# Edits to a helical minibinder against a DUF6378 domain-containing protein

Target, a DUF6378 domain-containing protein from Pseudomonadota: MDLPIRPRRCNKHLPRIRLAAHTSRSDAQLRQSAPDILRQAAQTIDDRAAERDQEQERSMGRAVAAFNALTGHQMSERDGWLFMATLKIARATNTPTGNPDDYIDLAAYGALAGESVA

Starting design, a 72-residue minibinder: MDLDEALKILFSFQFPSAEEGARYLEEREKELKEKGLSPEEIQKILKEIIEEGAKEFLREVEEFLERFGKKQ

Folding the sequences together gives this model.
Amino acid sequence: MDLPIRPRRCNKHLPRIRLAAHTSRSDAQLRQSAPDILRQAAQTIDDRAAERDQEQERSMGRAVAAFNALTGHQMSERDGWLFMATLKIARATNTPTGNPDDYIDLAAYGALAGESVA
Amino acid sequence: MDLDEALKILFSFQFPSAEEGARYLEEREKELKEKGLSPEEIQKILKEIIEEGAKEFLREVEEFLERFGKKQ
């Protein structure tokens, strides 16, 4: 499952008249706080929820249904989200500096797994 | 859900997005057209790519369930 449409992008639509001297640091120098990562994970989840009305949308429910139909397993959506989380963990551990998107996705998958059982 | 739809769904989850999965297939199709393959040959090859990718993904999910699945 991919989380949506604007990967690696913070929302920059803030009107800041007094930003004439404000310059963003290079991407290599940007550090995200843990709350910033959580906010981006929430944003990613919200963006995907806005796309749920599209019939062509890739969804965990459809993926799990396909997996169960082909294999005979009874995997839950929770299992699917947790599987996606393990993929992000594996990718992060194989990349010394890591890609911030991996941690944003990991947080989102954990939250989605929790939501599926709430 | 028919088999082809299920395989395409599972194949797509190997990519960060469904769009990247589609782009991957488009690039493979372009390469095959440049080699002069017929539309029928190209369709068969793309279907095989989808099937093999889906099977690889299935194998990984089954391994996950075996290793991390909850005991009953």

The site was a largely helical, hydrophobic surface with charged edges. Binder helix 1 lay across target A63, A66 and L70 and reached target R58 and R62. Binder helix 3 covered the adjoining patch around target F67, M75 and F83, while the loop between binder helices 1 and 2 passed close to target R58. All structures and binding outcomes here were computed, and experiments might tell a different story.

## 1. F15L

The first mutant, F15L, ranked far worse than the starting design, which remained the running best. Binder F15 sat in the loop after helix 1 and only grazed target R58, yet with leucine there the binder could not be placed reliably. So light a contact does not explain the loss, though the aromatic ring may have helped to shape the loop.

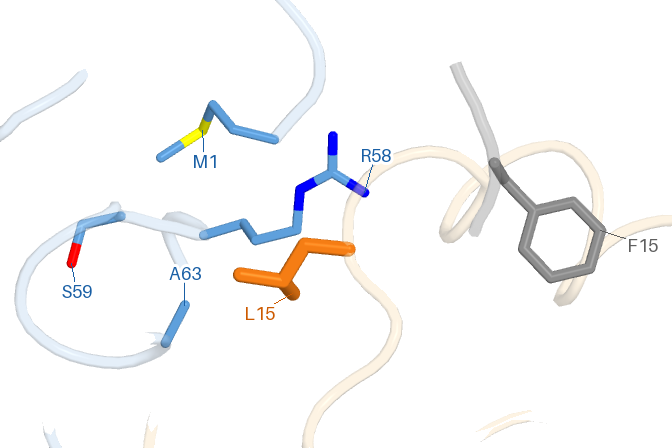
F15L overlaid on the earlier pose near target R58, S59 and A63, with the old side chain gray, the new one orange and target residues blue. Only one of the repeated predictions is pictured each time, with dashes for its possible hydrogen bonds; the discussion ignores those that don't recur across predictions.

## 2. V61M

Predicted binding improved with V61M in helix 3, and this mutant became the running best. Methionine packed against the same target residues as valine: F67, M75 and F83. The binder shifted, giving up contacts from its A6, L10 and L65 to target L70, F67 and D79, respectively. A longer, flexible side chain plausibly fitted this hydrophobic cluster well enough to outweigh those losses.

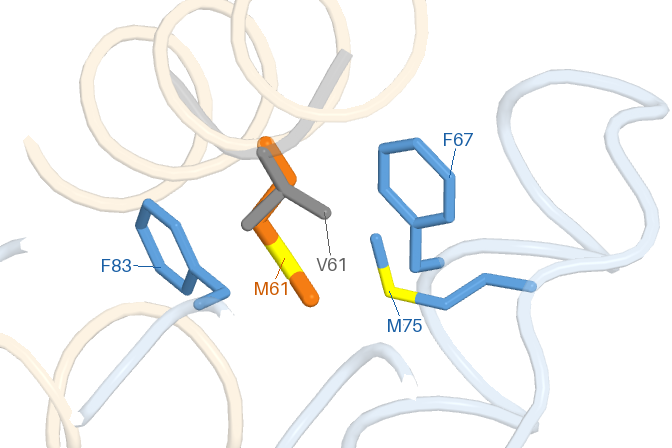
V61M among target F67, M75 and F83, with the old binder overlaid on the new pose.

## 3. R28K and F64L

Together, R28K and F64L greatly reduced predicted binding, and neither was kept. Binder R28 in helix 2 had rested against target I5, and binder F64 in helix 3 had spanned target D79, L82, F83 and T86. The mutant had no dependable bound arrangement. Smaller side chains may have weakened either contact, but the two effects could not be separated.

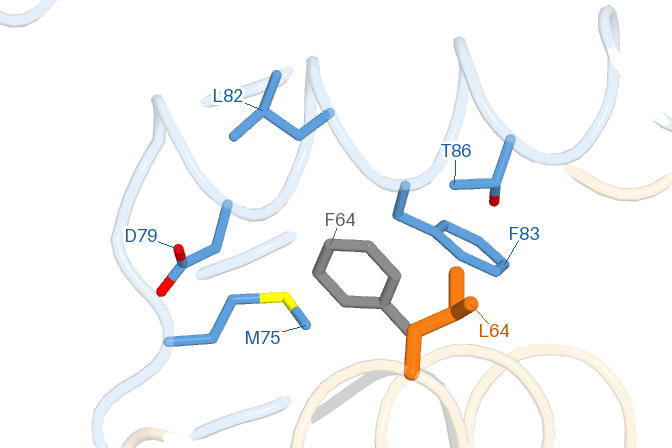
F64L overlaid on the earlier pose beside target D79, L82, F83 and T86.

## 4. S17M

The loop mutant S17M was expected to be a much weaker binder than the running best and was dropped. Binder S17 had made only glancing contact with target R58, and the mutant's position on the target was uncertain. The contacts offer little explanation, although a small polar residue may suit the turn into helix 2.

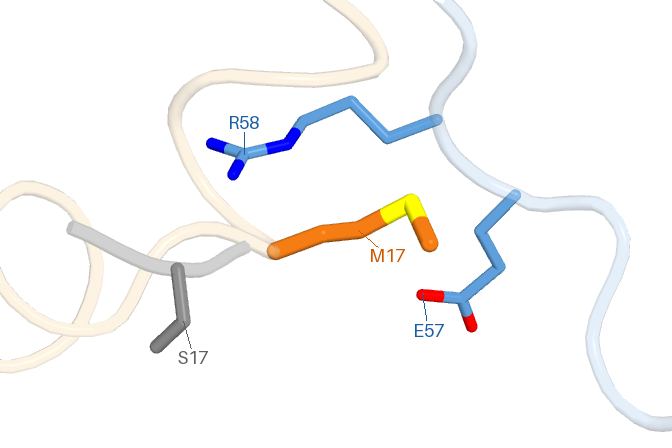
S17M overlaid on the earlier pose near target E57 and R58.

## 5. I9L and F64M

The mutant carrying I9L and F64M ranked worse, leaving the running best in place. In helix 1, leucine retained the contacts of binder I9 with target R62 and A63. Methionine at binder position 64 kept target F83 but lost D79, L82 and T86. That narrower coverage suggests a need for a broad aromatic side chain, though I9L may also have contributed.

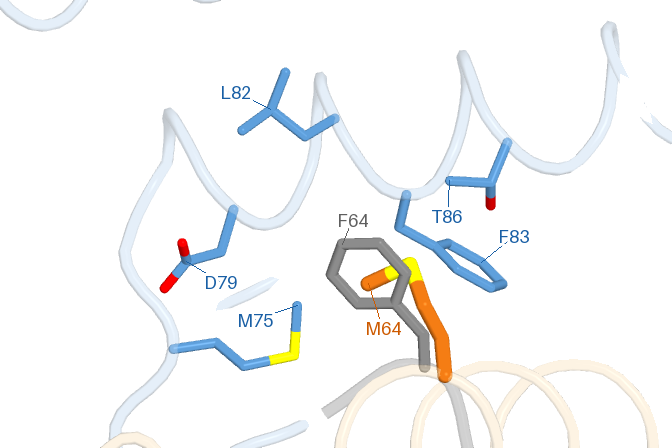
F64M with target M75, D79, L82, F83 and T86.

## 6. A22R and E48S

With A22R in helix 2 and E48S in helix 3, the modelled interaction got stronger, and both edits were carried forward. Neither position held a stable contact with the target before or after, although the pose moved. Both edits made the binder's net charge more positive, so an indirect electrostatic or structural effect is possible. Neither could be credited alone.

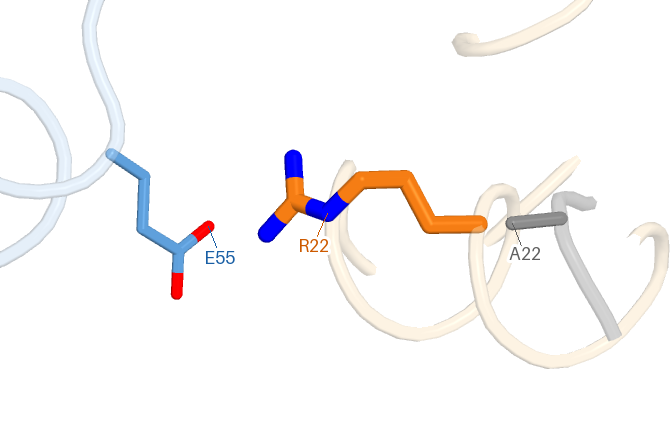
A22R shown with target E55.

## 7. L3K

The L3K mutant was predicted to bind better and became the running best. Near the start of helix 1, leucine had only brushed target L70, whereas lysine packed against it, presumably through the hydrocarbon part of its side chain.

As the pose adjusted, binder M1, L7 and I9 gained contacts with target A65, L70 and A66, respectively. Binder I9, A18 and F57 lost theirs with target A63, R58 and M84. The benefit may have come from better seating of helix 1.

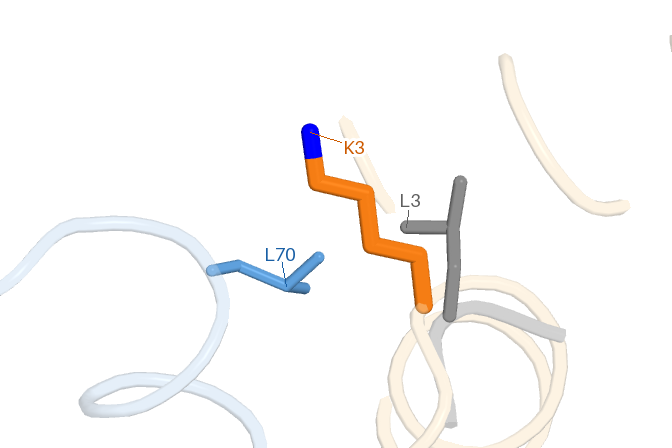
L3K beside target L70, with the old binder overlaid on the new pose.

## 8. I45V

Predicted binding was essentially unchanged by I45V, which was not adopted. Neither side chain at this helix 3 position engaged the target consistently. Removing a single carbon away from the interface appeared to matter little.

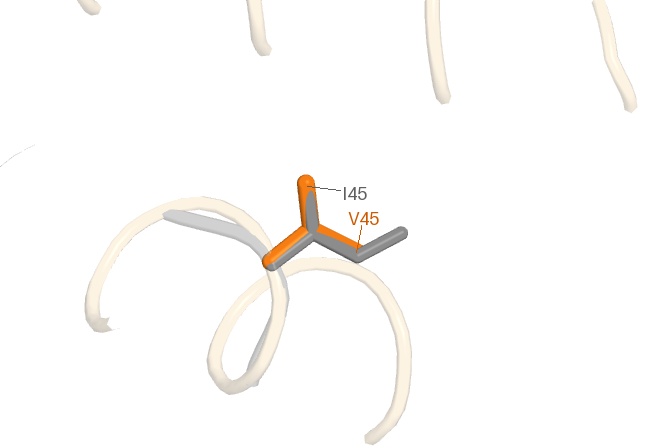
I45V with the old binder overlaid on the new pose and no target residue near enough to draw.

## 9. E5W

E5W weakened the modelled interaction and was discarded. Binder E5 in helix 1 had formed a salt bridge with target R62, and tryptophan merely lay against that arginine. The pose shifted and binder F57 regained target M84, but the added packing apparently did not make up for the lost charge pair.

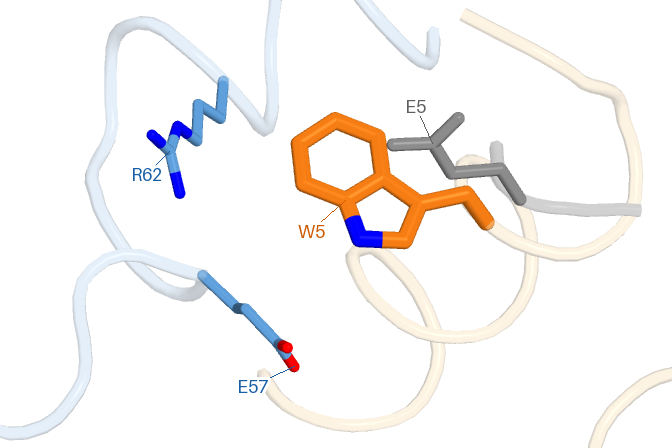
E5W near target E57 and R62.

## 10. P16F

The P16F mutant ranked about level with the running best, so proline stayed. In the loop, binder P16 had scarcely reached target R58, while phenylalanine packed against target R16 and R18. These contacts outside the main site brought no net gain, perhaps because the loop also lost the rigidity of proline.

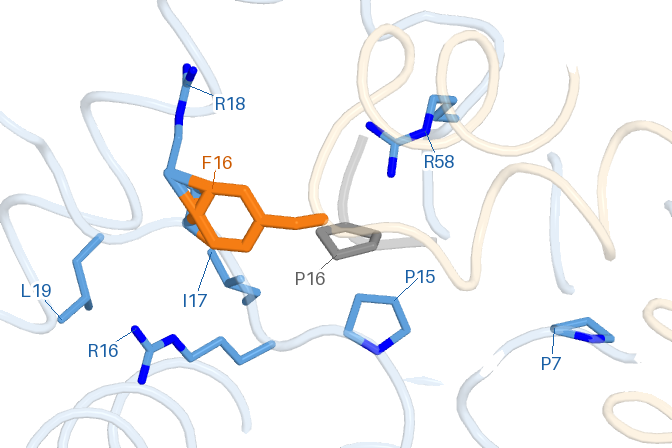
P16F with target residues including R16, R18 and R58.

## 11. F13H

F13H made little difference to predicted binding and was not retained. At the end of helix 1, binder F13 had contacted target R58, S59, M60, A63 and M84. Histidine lost both methionine contacts but formed a hydrogen bond to the backbone of target S59. In the shifted pose, binder L10 also met target L70, and binder A18 met target R58. These gains may have offset the lost hydrophobic packing.

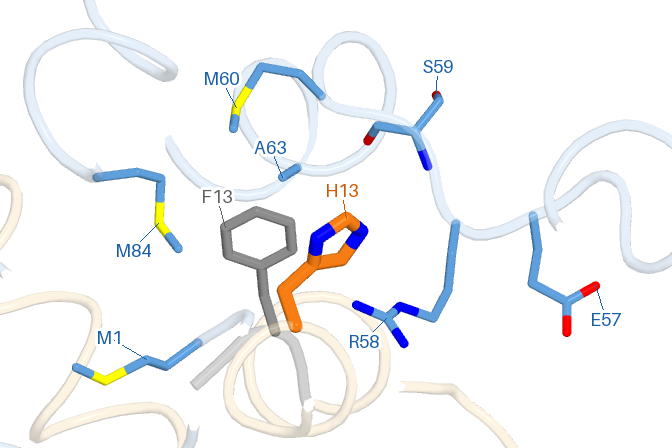
F13H among target R58, S59, M60, A63 and M84.

## 12. F64W

The F64W mutant was expected to bind about as well as the running best, which kept phenylalanine. With a shift in pose, tryptophan preserved the contacts with target D79, L82, F83 and T86, reached target M75 and hydrogen-bonded to T86. The patch thus seemed to accept a larger aromatic ring without rewarding it.

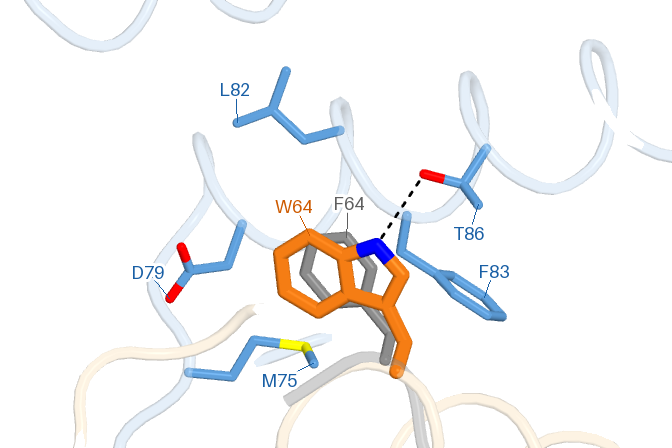
F64W against target M75, D79, L82, F83 and T86.

## 13. L65Y

The modelled interaction held steady with L65Y, and the edit was not carried forward. Like leucine, tyrosine at this late helix 3 position contacted target F67, H73 and M75. It also packed against target Q74 and hydrogen-bonded to its backbone.

The binder moved so that its E62 hydrogen-bonded to target H73 and its A18 touched target R58, while its L58 left target T71. Hydrogen bonds at an interface rim compete with water, which may explain the lack of gain.

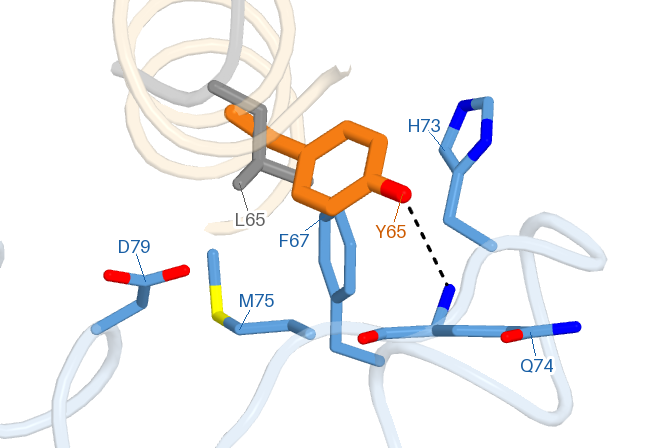
L65Y beside target F67, H73, Q74 and M75.

## 14. F57L

F57L ranked about the same as the running best and did not replace it. Leucine in helix 3 maintained the contact with target F83. As the pose changed, binder F64 picked up target M75 and binder F13 lost target R58. Hydrophobic contact without an aromatic ring appeared sufficient at position 57.

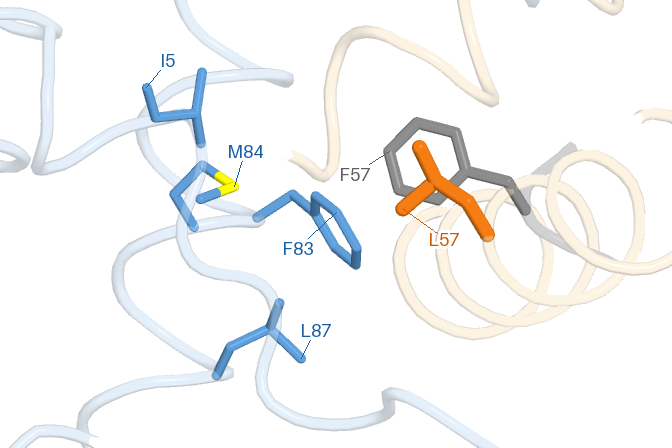
F57L with target I5, F83, M84 and L87.

## 15. G53H

G53H improved predicted binding and was incorporated into the running best. Neither glycine nor histidine at this helix 3 position made a lasting target contact. The pose nevertheless shifted, adding a hydrogen bond from binder S12 to target R58 and another from the backbone of binder A18 to target E55. Glycine tends to destabilize helices, so replacing it may have steadied helix 3 and repositioned the binder indirectly.

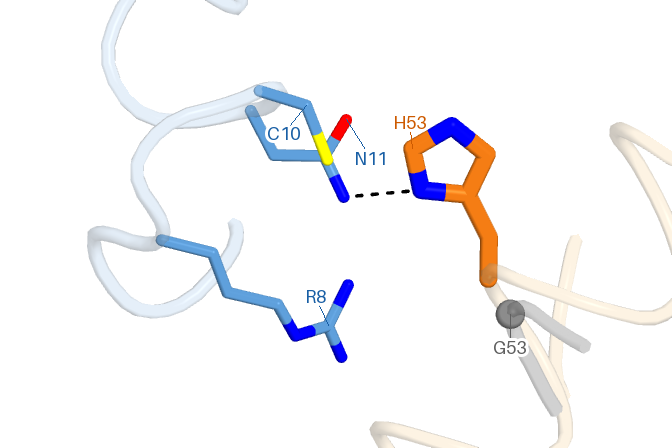
G53H shown with target R8, C10 and N11.

## 16. I9N and F15M

The combination of I9N and F15M was predicted to bind far worse and was rejected. Binder I9 had packed against target R62 and A66, which asparagine only skimmed. By this stage binder F15 lay against target I5 and hydrogen-bonded through its backbone to target R58, whereas methionine held no persistent contact.

The altered pose also lacked the hydrogen bonds gained with G53H. A polar residue on the packing face of helix 1 and a disturbed loop could both have contributed.

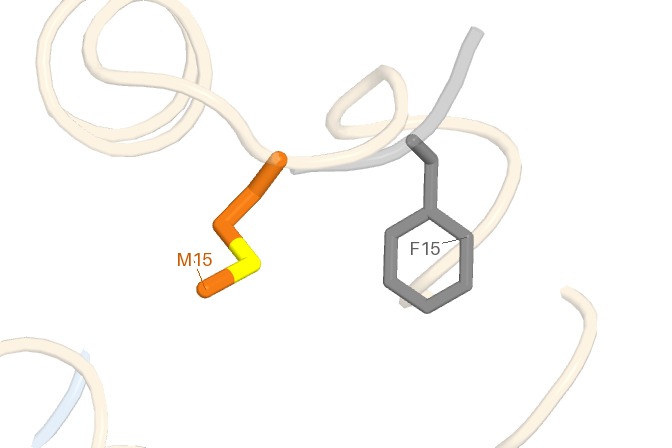
F15M with the old binder overlaid on the new pose and no target residue within drawing range.

## 17. F15I and S17R

Predicted binding was reduced by the loop edits F15I and S17R, so the running best stood. Isoleucine kept the backbone hydrogen bond to target R58 but lost target I5. Binder S17 had lightly touched target E51, E55 and R58, while arginine grazed only R58. The binder shifted, and its A18 lost the hydrogen bond to target E55. The result fitted a loop sensitive to substitution, without showing which edit mattered more.

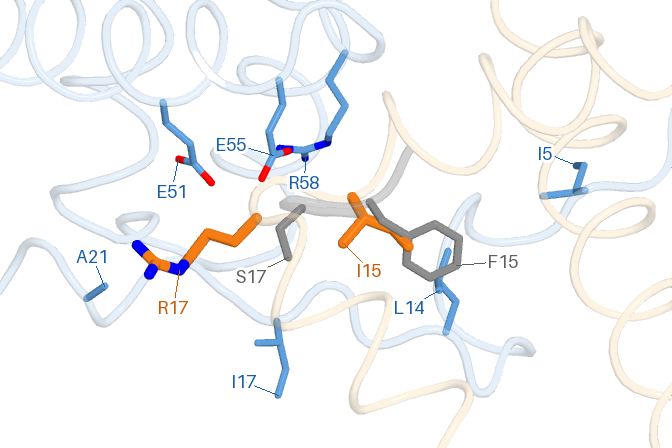
F15I and S17R with target residues including I5, E51, E55 and R58.

## 18. F57M and L58K

The helix 3 mutant with F57M and L58K was expected to be a weaker binder, and neither edit was kept. Methionine retained target F83 but lost target M84, which binder F57 contacted in the running best. Lysine met the same target residues as binder L58: F67, L70 and T71.

In the new pose, binder L10 exchanged target A63 for L70, binder K3 lost target L70, and binder F13 lost target R58. Placing a charge against a mostly nonpolar patch was a plausible cost, although L58K was not tested alone.

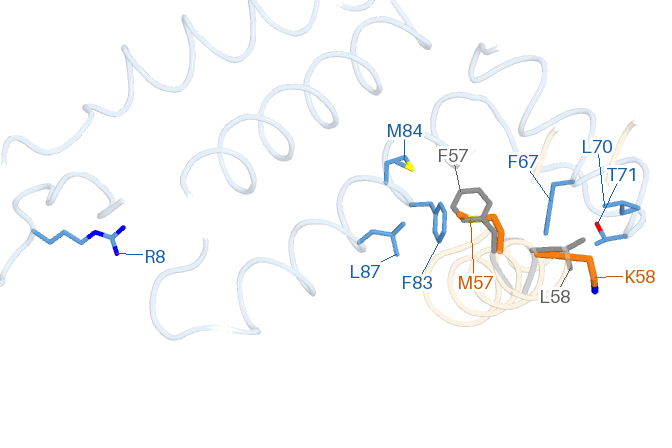
F57M and L58K near target F67, L70, T71, F83 and M84.

## 19. L10S and M61Y

Pairing L10S with M61Y gave a mutant that ranked far worse and was set aside. Binder L10 in helix 1 had covered target A63 and A66, and binder M61 had nestled against target F67, M75 and F83. No trustworthy pose emerged for the mutant. Serine may have removed needed hydrophobic bulk, the rigid tyrosine may have crowded the cluster, or both.

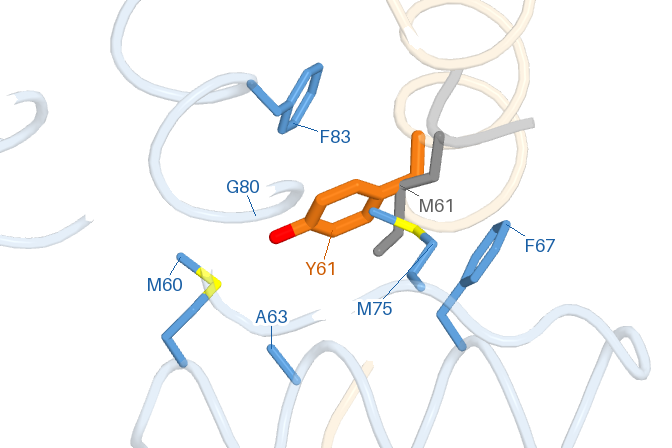
M61Y with target residues including F67, M75, G80 and F83.

## The final design and what the target favors

The best design overall was the mutant of section 15, which carried L3K, A22R, E48S, G53H and V61M. It ranked far better than the starting design, and its interface was predicted with confidence.

Final sequence: MDKDEALKILFSFQFPSAEEGRRYLEEREKELKEKGLSPEEIQKILKSIIEEHAKEFLREMEEFLERFGKKQ

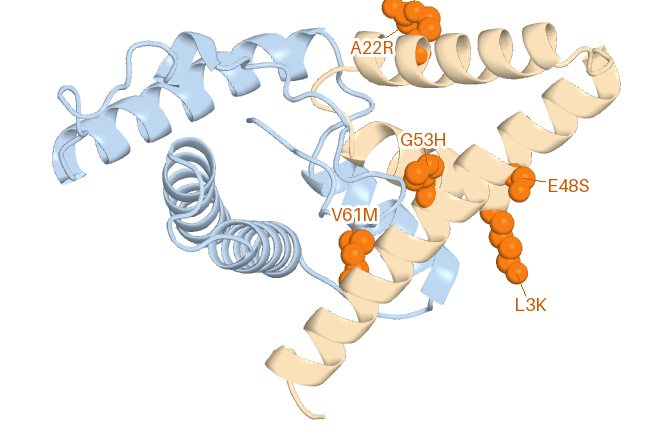
The final complex, with the target pale blue, the binder pale orange and side chains that differ from the start as orange spheres.

The predictions favored a hydrophobic face on binder helix 3, formed by F57, L58, M61, F64 and L65, over the target patch around F67, M75 and F83. Methionine was preferred to valine at position 61. Phenylalanine and tryptophan served about equally at 64, as did phenylalanine and leucine at 57, and leucine and tyrosine at 65. Beside this face, binder E56 formed a salt bridge with target R8, though its importance was untested.

On binder helix 1, the favored arrangement placed nonpolar A6, L7, I9 and L10 along the target stretch from R62 to L70. Lysine was preferred to leucine at position 3, and glutamate at position 5 paired with target R62. Position 13 accepted phenylalanine or histidine. Binder S12, F15 and A18 supplied hydrogen bonds to target R58 and E55. Positions without direct contact also mattered, with histidine favored over glycine at 53 and A22R and E48S favored as a pair.

The predictions argued most consistently against replacing binder F15 or S17 in the loop, and also against trading the E5 salt bridge for aromatic bulk. Less certainly, because the edits came in pairs, they disfavored polar or charged residues at binder positions 9, 10 and 58, tyrosine at 61 and nonaromatic residues at 64. Larger side chains that added peripheral contacts brought no predicted gain. Overall, the predictions favored well-fitted hydrophobic packing on both helices, with the loop and its neighboring polar contacts preserved.